# Reading the interface of a minibinder against a Brevundimonas BLUF protein

The starting design is a 64-residue helical minibinder that lies against a BLUF domain-containing protein from Brevundimonas. All structures and outcomes here are model predictions, and none has been checked at the bench.

Target sequence: MSIEQLVYVSTSTVPLTTPLHVADIMEVSSRNNSELGITGALTYSGDQFIQILEAQTEALDWLMDRLHHDPRHDDINVLDRMTIRERAFPEWSMLFPTQTPATRTIVAKLVADRRRHAPAYRQALLTMVREFRRSAGGYAPR

Starting binder: QEKWEPSEEQEKEFEDLSNYLHENFGVPKSDYEKAMEKIYERGSPEAYLAYYFAFKNYLEQKEQ

A model of the two together, with the target as the first chain:
Amino acid sequence: MSIEQLVYVSTSTVPLTTPLHVADIMEVSSRNNSELGITGALTYSGDQFIQILEAQTEALDWLMDRLHHDPRHDDINVLDRMTIRERAFPEWSMLFPTQTPATRTIVAKLVADRRRHAPAYRQALLTMVREFRRSAGGYAPR
Amino acid sequence: QEKWEPSEEQEKEFEDLSNYLHENFGVPKSDYEKAMEKIYERGSPEAYLAYYFAFKNYLEQKEQ
């Protein structure tokens, strides 16, 4: 059994015009991931989500099949899928990172180029993951 | 029942963020109330973080 990291982009079919709509999607995703043993992070740019998911291959295959049949998600593109030795976000069913100017630029580029082959953007994805981990590691909710 | 609840400081911080978003970008105050209802219903720090950071990320996108 190996753990894989999958990164995908999708377009929301629900307007992201208020933060409550975004928060509801984020909370539901976090709860569902917890129930499935999936860890990861989610952020968005405009009306497009980018998600990082970490799980065993079988769990990711199952989830992706469900996502392709989900009317709330449209235009799903997998940017990268790779085997990892350990989870980047083991503490988080879904991390919601604070974006910095650097990560905002990377996210905007990834959603703009979403249909290109993933290997061209692997280093950008690794940088995004590292910066998201850094932002989470300094925050402790009470 | 030992549900997690936000601290007074966390609740005030979220309320202040919501008031700022309301006054400057028209986010309804009722959205904050609904978010807090969901946070208390779930009773977890993860729920607080999901709602709080969605609002905070919204602010950051509006002010860039």

The binder's helix 3 makes most of the contacts. Its Ala50, Tyr51, Ala54, Phe55 and Tyr58 cover the target helix running from Pro19 to Glu27, while its Asn57 and Gln61 reach the target's Pro97 backbone and the strand at Tyr44. Helix 2 flanks the same target helix.

Each trial mutates the parent, meaning the best binder so far.

## Trial 1

p.Ala50Lys + p.Tyr58Gln is predicted to weaken binding severely. In the parent, Ala50 sits against the target's Met26 and Glu27, and Tyr58 against its Thr18 and Pro19. The mutant cannot be placed with confidence, so I can only infer that a long, charged lysine fits poorly, that the lost ring matters, or both.

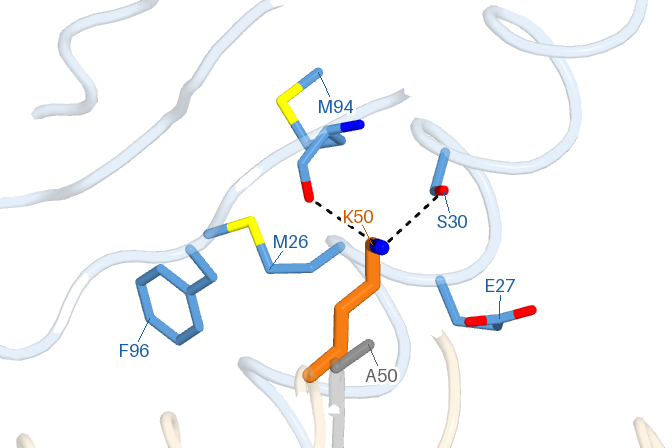
p.Ala50Lys near the target's Met26, Glu27 and Phe96, with the old side chain gray, the new one orange and target residues blue. In every panel, a dashed line is a polar contact in that particular model; some don't hold up in repeat predictions, and the text doesn't count them.

## Trial 2

p.Lys38Arg + p.Arg42Leu is expected to help, and becomes the parent. Both sites are in helix 2. Lys38 has no stable partner, whereas arginine lies against the target's Leu20 and forms a salt bridge with its Asp24. Leu42 gives up a salt bridge to the target's Glu27 but still touches it, and no longer puts a positive charge beside the target's Arg31. Either improvement in charge matching could be responsible.

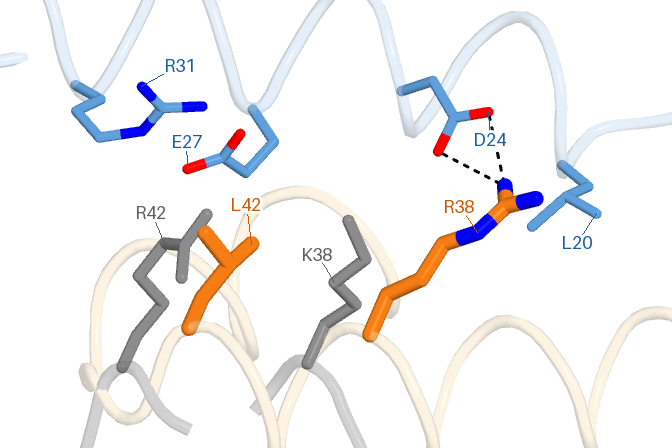
p.Lys38Arg and p.Arg42Leu with the target's Leu20, Asp24, Glu27 and Arg31.

## Trial 3

With p.Lys34Arg + p.Ala54Met, the binder is much less likely to bind, by the model. Position 34 touches the target's Leu20 either way. Met54 keeps alanine's packing on the target's Val22, Ala23 and Met26 and extends to Tyr44 and Phe96, but the binder's Ala50 and Arg38 lose contacts. My reading is that methionine is too bulky here and displaces its neighbors.

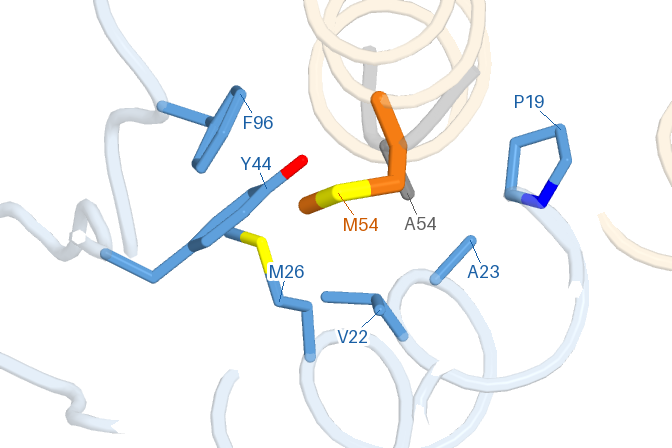
p.Ala54Met among the target's Val22, Ala23, Met26, Tyr44 and Phe96.

## Trial 4

p.Tyr58Phe + p.Leu59Ala is predicted to strengthen binding, and both mutations are carried forward. In the parent, the Tyr58 ring rests on the target's Pro19; phenylalanine also covers its Thr17 and Thr18. Dropping the hydroxyl may let the ring settle closer to that loop. Position 59 makes no lasting contact before or after, though an indirect effect remains possible.

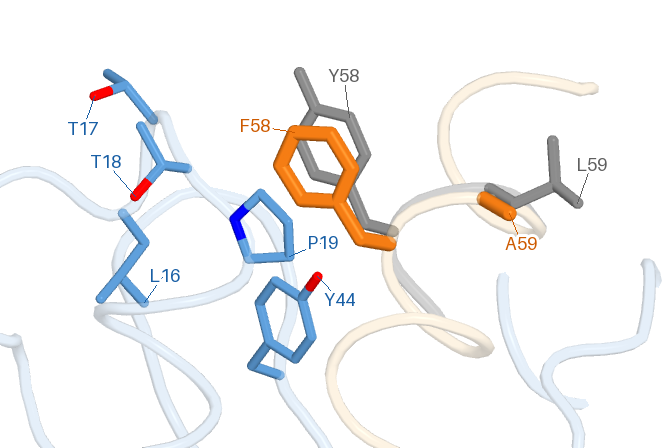
p.Tyr58Phe and p.Leu59Ala, shown with the target's Thr17, Thr18 and Pro19.

## Trial 5

p.Tyr51Ser + p.Phe58Ser + p.Glu60Tyr is expected to hurt badly. Tyr51 spans the target's Leu20, Ala23, Asp24 and Glu27 and hydrogen-bonds to Asp24, whereas serine only grazes Ala23. Ser58 keeps just the target's Pro19. Tyr60 spreads along the target from Gln99 to Arg104, which apparently cannot make up for removing two rings from the central patch.

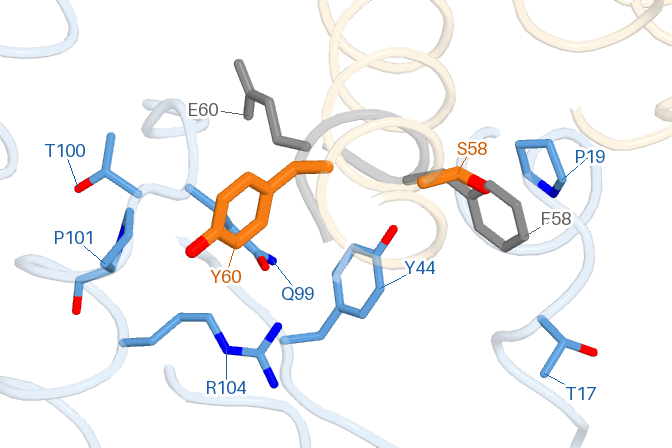
p.Glu60Tyr and p.Phe58Ser with the target's Pro19, Gln99, Pro101 and Arg104.

## Trial 6

The model rates p.Ala47Glu + p.Ala54Asp + p.Gln61Asn far less likely to bind, and finds no reliable pose. Going by the parent, Asp54 would bury a charge against the target's nonpolar Val22, Ala23 and Met26. Glu47 would approach the target's like-charged Glu27, and Asn61 might fall short of its Tyr44. I suspect the buried charge most.

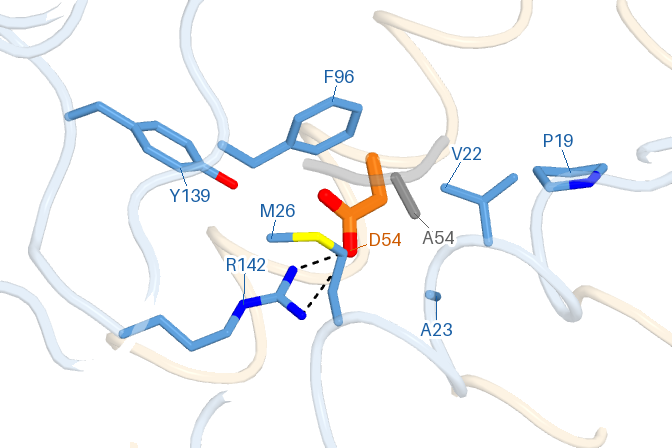
p.Ala54Asp near the target's Val22, Ala23, Met26 and Phe96.

## Trial 7

p.Leu49Glu + p.Gln61Met is predicted to weaken binding. Position 49 only brushes the target's Phe96 in either form. Met61 still lies on the target's Tyr44 but lacks glutamine's hydrogen bonds to that residue's backbone and to Gln99. The cost could come from those uncompensated bonds or from the new charge at 49.

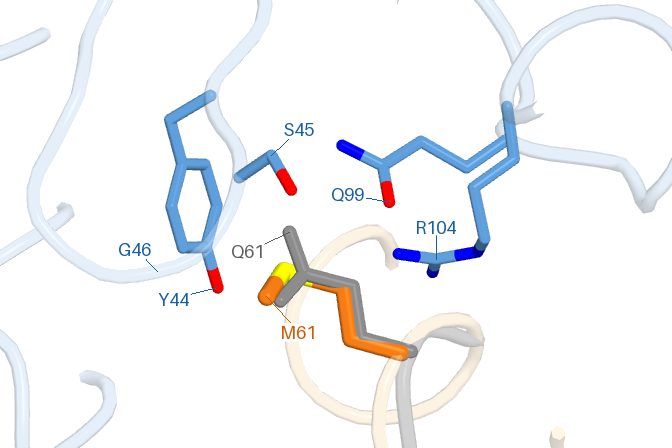
p.Gln61Met beside the target's Tyr44, Gln99 and Arg104.

## Trial 8

A large drop in predicted binding follows p.Ala50Gly + p.Phe53Leu + p.Phe58Tyr. Gly50 loses alanine's contacts with the target's Glu27 and Phe96, and glycine tends to destabilize helices. Leu53 keeps the target's Tyr139 but lets go of its Phe96. Tyr58 trades packing on the target's Thr17 for a hydrogen bond to its backbone. The thinner nonpolar packing is a plausible cause.

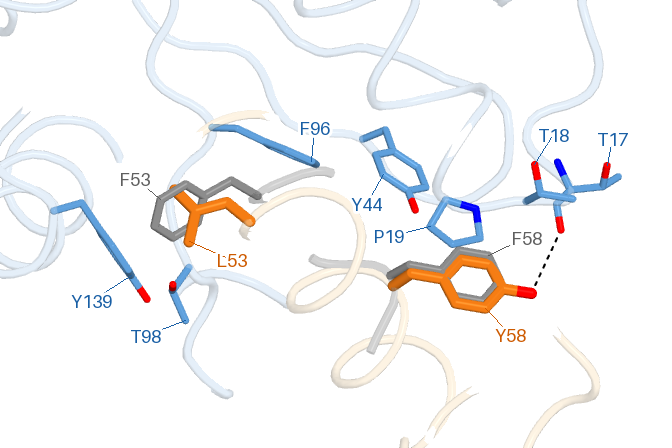
p.Phe58Tyr and p.Phe53Leu with the target's Thr17, Pro19, Phe96 and Tyr139.

## Trial 9

p.Tyr51Ser + p.Ala54Ile + p.Glu60Asp is expected to hurt a great deal. Ser51 again abandons nearly all of tyrosine's contacts. Ile54 adds the target's Pro19 and Phe96, but the binder's Ala50 and Arg38 lose the same contacts as with Met54, again suggesting crowding. Asp60 leaves the target's Gln99 and forms a salt bridge with its Arg104, without rescuing the combination.

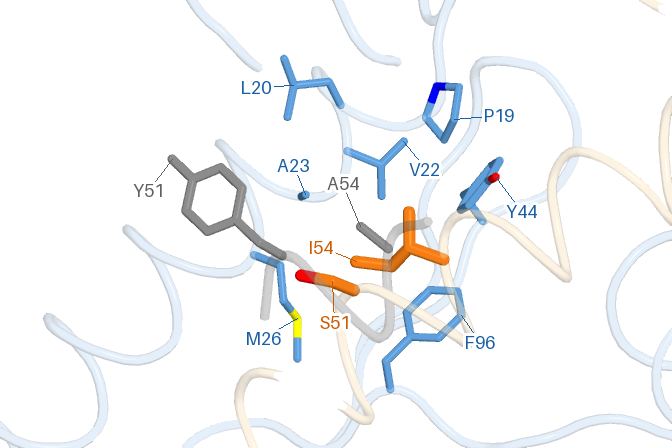
p.Ala54Ile and p.Tyr51Ser with the target's Pro19, Leu20, Ala23 and Phe96.

## Trial 10

By the model, p.Ala50Val + p.Phe55Glu + p.Asn57Leu makes binding far less likely. The binder shifts, and Val50 moves off the target's Glu27 onto Ala23 and Met26. Glu55 loses the target's Leu20 and puts a charge by its Pro19, probably a poor substitute for a ring. Leu57 cannot form asparagine's hydrogen bond to the target's Pro97 backbone, and lies against its Leu16 and Tyr44.

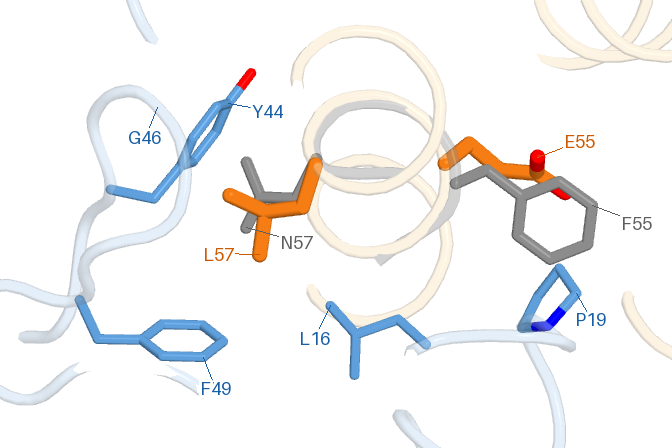
p.Asn57Leu and p.Phe55Glu near the target's Leu16, Pro19 and Tyr44, with the old binder laid onto the new pose.

## Trial 11

p.Leu21Tyr + p.Phe53Met is predicted to weaken binding sharply. Position 21, in helix 1, loses a faint contact with the target's Pro19, while Met53 keeps both of phenylalanine's target partners, Phe96 and Tyr139. The binder's Asn57 and Glu60 release the target's Gln99, but the contacts hardly explain a drop this large.

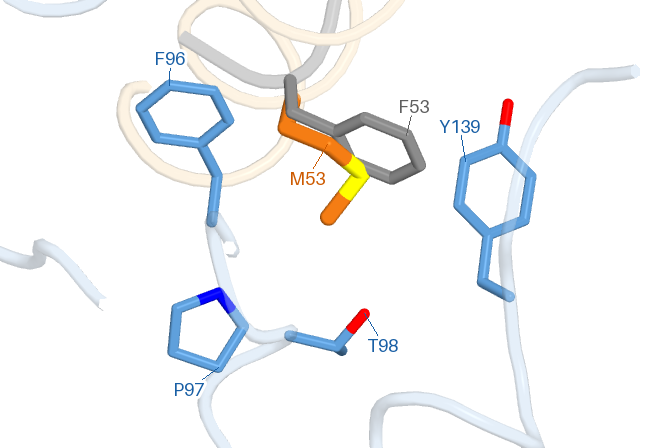
p.Phe53Met beside the target's Phe96 and Tyr139.

## Trial 12

p.Ala35Asp + p.Asn57Arg is expected to hurt considerably. Asp35 presses a charge against the target's Leu20, which alanine only skims. Arg57 leaves the target's Pro97 and Gln99 to hydrogen-bond with its Thr43 and Tyr44 backbone. The binder shifts, and its Val27, Asp31 and Lys34 lose their hold on the target's Pro19 and Leu20, which may outweigh the new bonds.

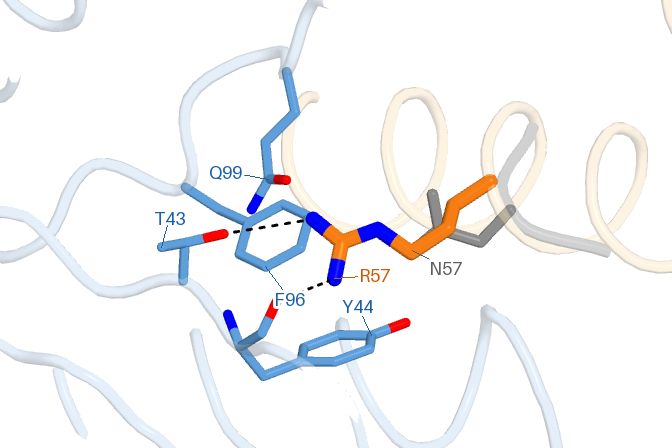
p.Asn57Arg near the target's Thr43, Tyr44 and Gln99, with the old binder laid onto the new pose.

## Trial 13

With p.Leu21Phe + p.Phe58Ile, predicted binding falls steeply. Phe21 meets the target's Pro19 more fully than leucine does. Ile58 keeps Pro19 but exchanges the target's Thr17 and Thr18 for Leu16, Val22 and Tyr44. A branched side chain may not substitute for a flat ring, although this is also the second poor result with an aromatic at 21.

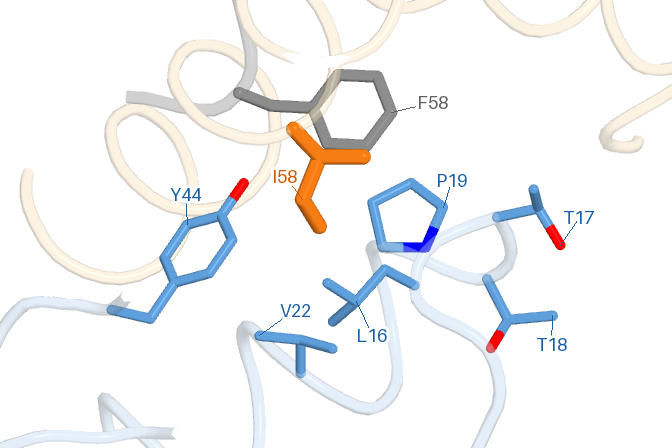
p.Phe58Ile among the target's Leu16, Thr17, Thr18, Pro19, Val22 and Tyr44.

## Trial 14

p.Ala50Ile + p.Phe58Trp + p.Glu60Lys leaves the binder less likely to bind, by the model. Ile50 loses the target's Phe96 and reaches its Met26 and Ser30. Trp58 covers the same target loop as phenylalanine. Lys60 gives up hydrogen bonds to the target's Gln99 and Arg104 and touches Thr98. Extra bulk at 50 or 58 could be the cost.

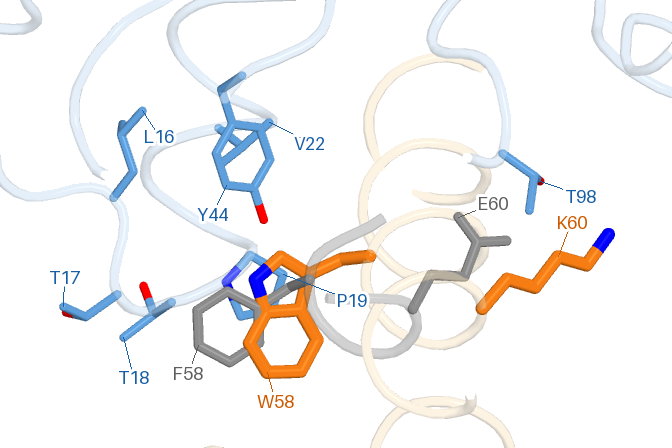
p.Phe58Trp and p.Glu60Lys with the target's Thr17, Thr18, Pro19 and Thr98.

## Trial 15

p.Leu42Glu + p.Gln61Leu is expected to hurt substantially. Glu42 gains a salt bridge with the target's Arg31 but sits beside its negative Glu27. This mirrors the original Arg42: either charge seems to attract one neighbor and repel the other. Leu61 retains only packing on the target's Tyr44, with nothing replacing glutamine's hydrogen bonds.

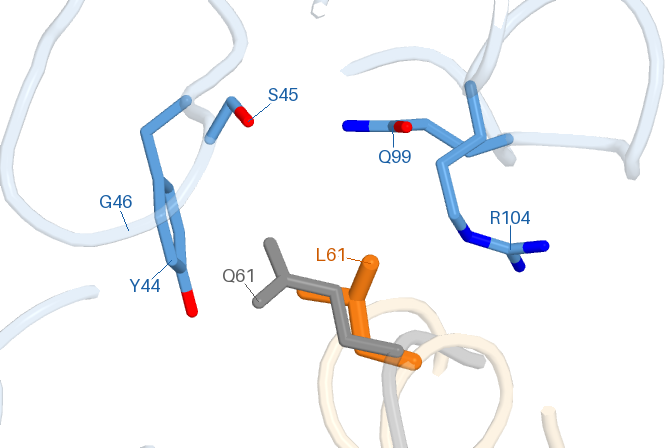
p.Gln61Leu beside the target's Tyr44, Gly46 and Gln99.

## Trial 16

Predicted binding weakens with p.Arg38His + p.Phe58Trp + p.Gln61Glu. The shorter, mostly neutral His38 scarcely reaches the target's Leu20 and Asp24, and the lost salt bridge is a likely contributor. Trp58 again finds no new partners. Glu61 stays on the target's Tyr44 but swaps glutamine's hydrogen bonds for one to the target's Gly46 backbone.

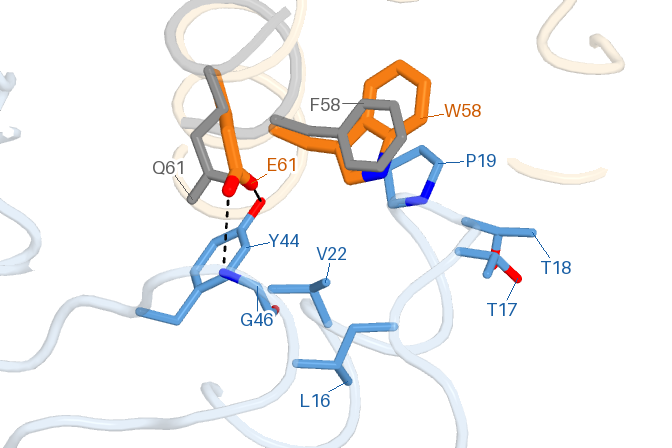
p.Phe58Trp and p.Gln61Glu with the target's Thr18, Pro19, Tyr44 and Gly46.

## Trial 17

p.Ala54Thr + p.Glu60Lys is expected to make little difference, so the parent stays. Thr54 keeps the target's Val22 and Ala23 and trades Met26 for Phe96. Lys60 loses glutamate's hydrogen bonds and just grazes the target's Thr98. Either both mutations are tolerated, or a gain from one cancels a loss from the other.

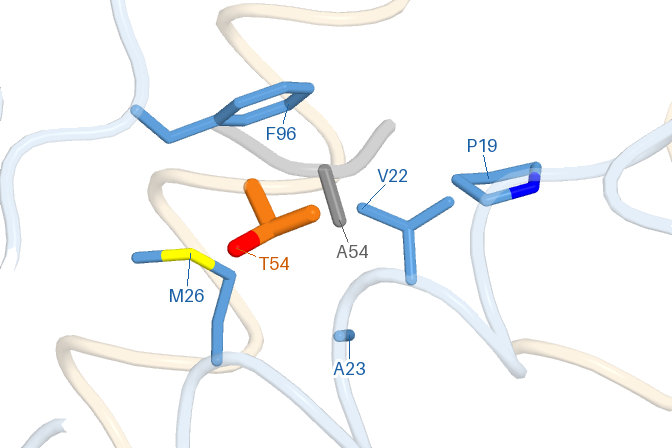
p.Ala54Thr among the target's Val22, Ala23, Met26 and Phe96.

## Trial 18

p.Ala54Thr + p.Asn57Lys + p.Gln61Met is predicted to strengthen binding, and all three mutations are kept. Thr54 holds all of alanine's target partners and adds Phe96. Lys57 leaves the target's Tyr44, Pro97 and Gln99 to lie along Phe96 and hydrogen-bond to Thr98. Met61 sheds glutamine's hydrogen bonds but now touches the target's Phe96 as well as Tyr44.

The three thus take over the target's Phe96 from the binder's Ala50 and Phe53. Since Thr54 and Met61 brought no gain in their earlier pairings, I would credit the combination, with Lys57 possibly the enabling piece.

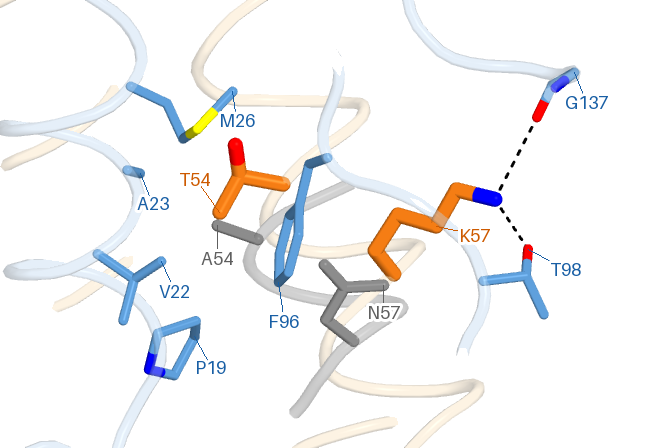
p.Ala54Thr and p.Asn57Lys with the target's Val22, Met26, Phe96 and Thr98.

## What this target wants

The best design comes from trial 18 and combines p.Lys38Arg + p.Arg42Leu + p.Ala54Thr + p.Asn57Lys + p.Tyr58Phe + p.Leu59Ala + p.Gln61Met. The model places it confidently and rates it far more likely to bind than the start.

Final binder: QEKWEPSEEQEKEFEDLSNYLHENFGVPKSDYEKAMERIYELGSPEAYLAYYFTFKKFAEMKEQ

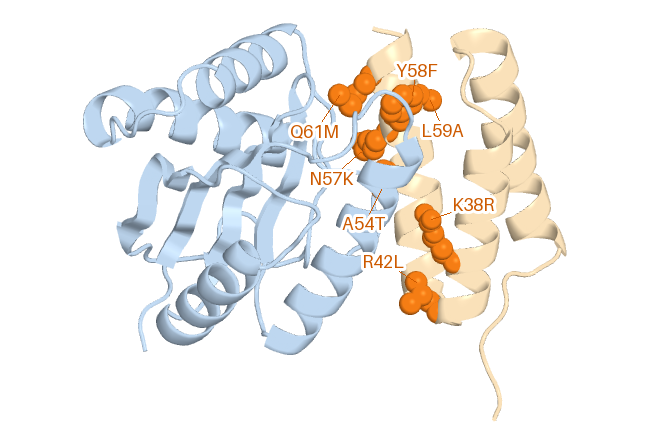
The final complex, with the target pale blue, the binder pale orange and side chains that differ from the start as orange spheres.

Because mutations were always tried together, the preferences at each position are inferences. The predictions favor an aromatic face on binder helix 3: Tyr51 along the target helix with a hydrogen bond to Asp24, Phe55 over the target's Pro19 and Leu20, Phe58 on its Thr17 to Pro19, and Phe53 against its Tyr139. Between these rings they favor small side chains, alanine at 50 and alanine or threonine at 54.

On helix 2, they favor Arg38 paired with the target's Asp24, and an uncharged leucine at 42 near the target's opposing Glu27 and Arg31. Lys57 and Met61, together with Thr54, suit the surface around the target's Phe96.

They disfavor shrinking the rings, adding bulk beyond threonine at 54, and placing acidic side chains against the target's nonpolar patch from Pro19 to Ala23. A new contact or salt bridge is not expected to help much if the central packing is lost along the way.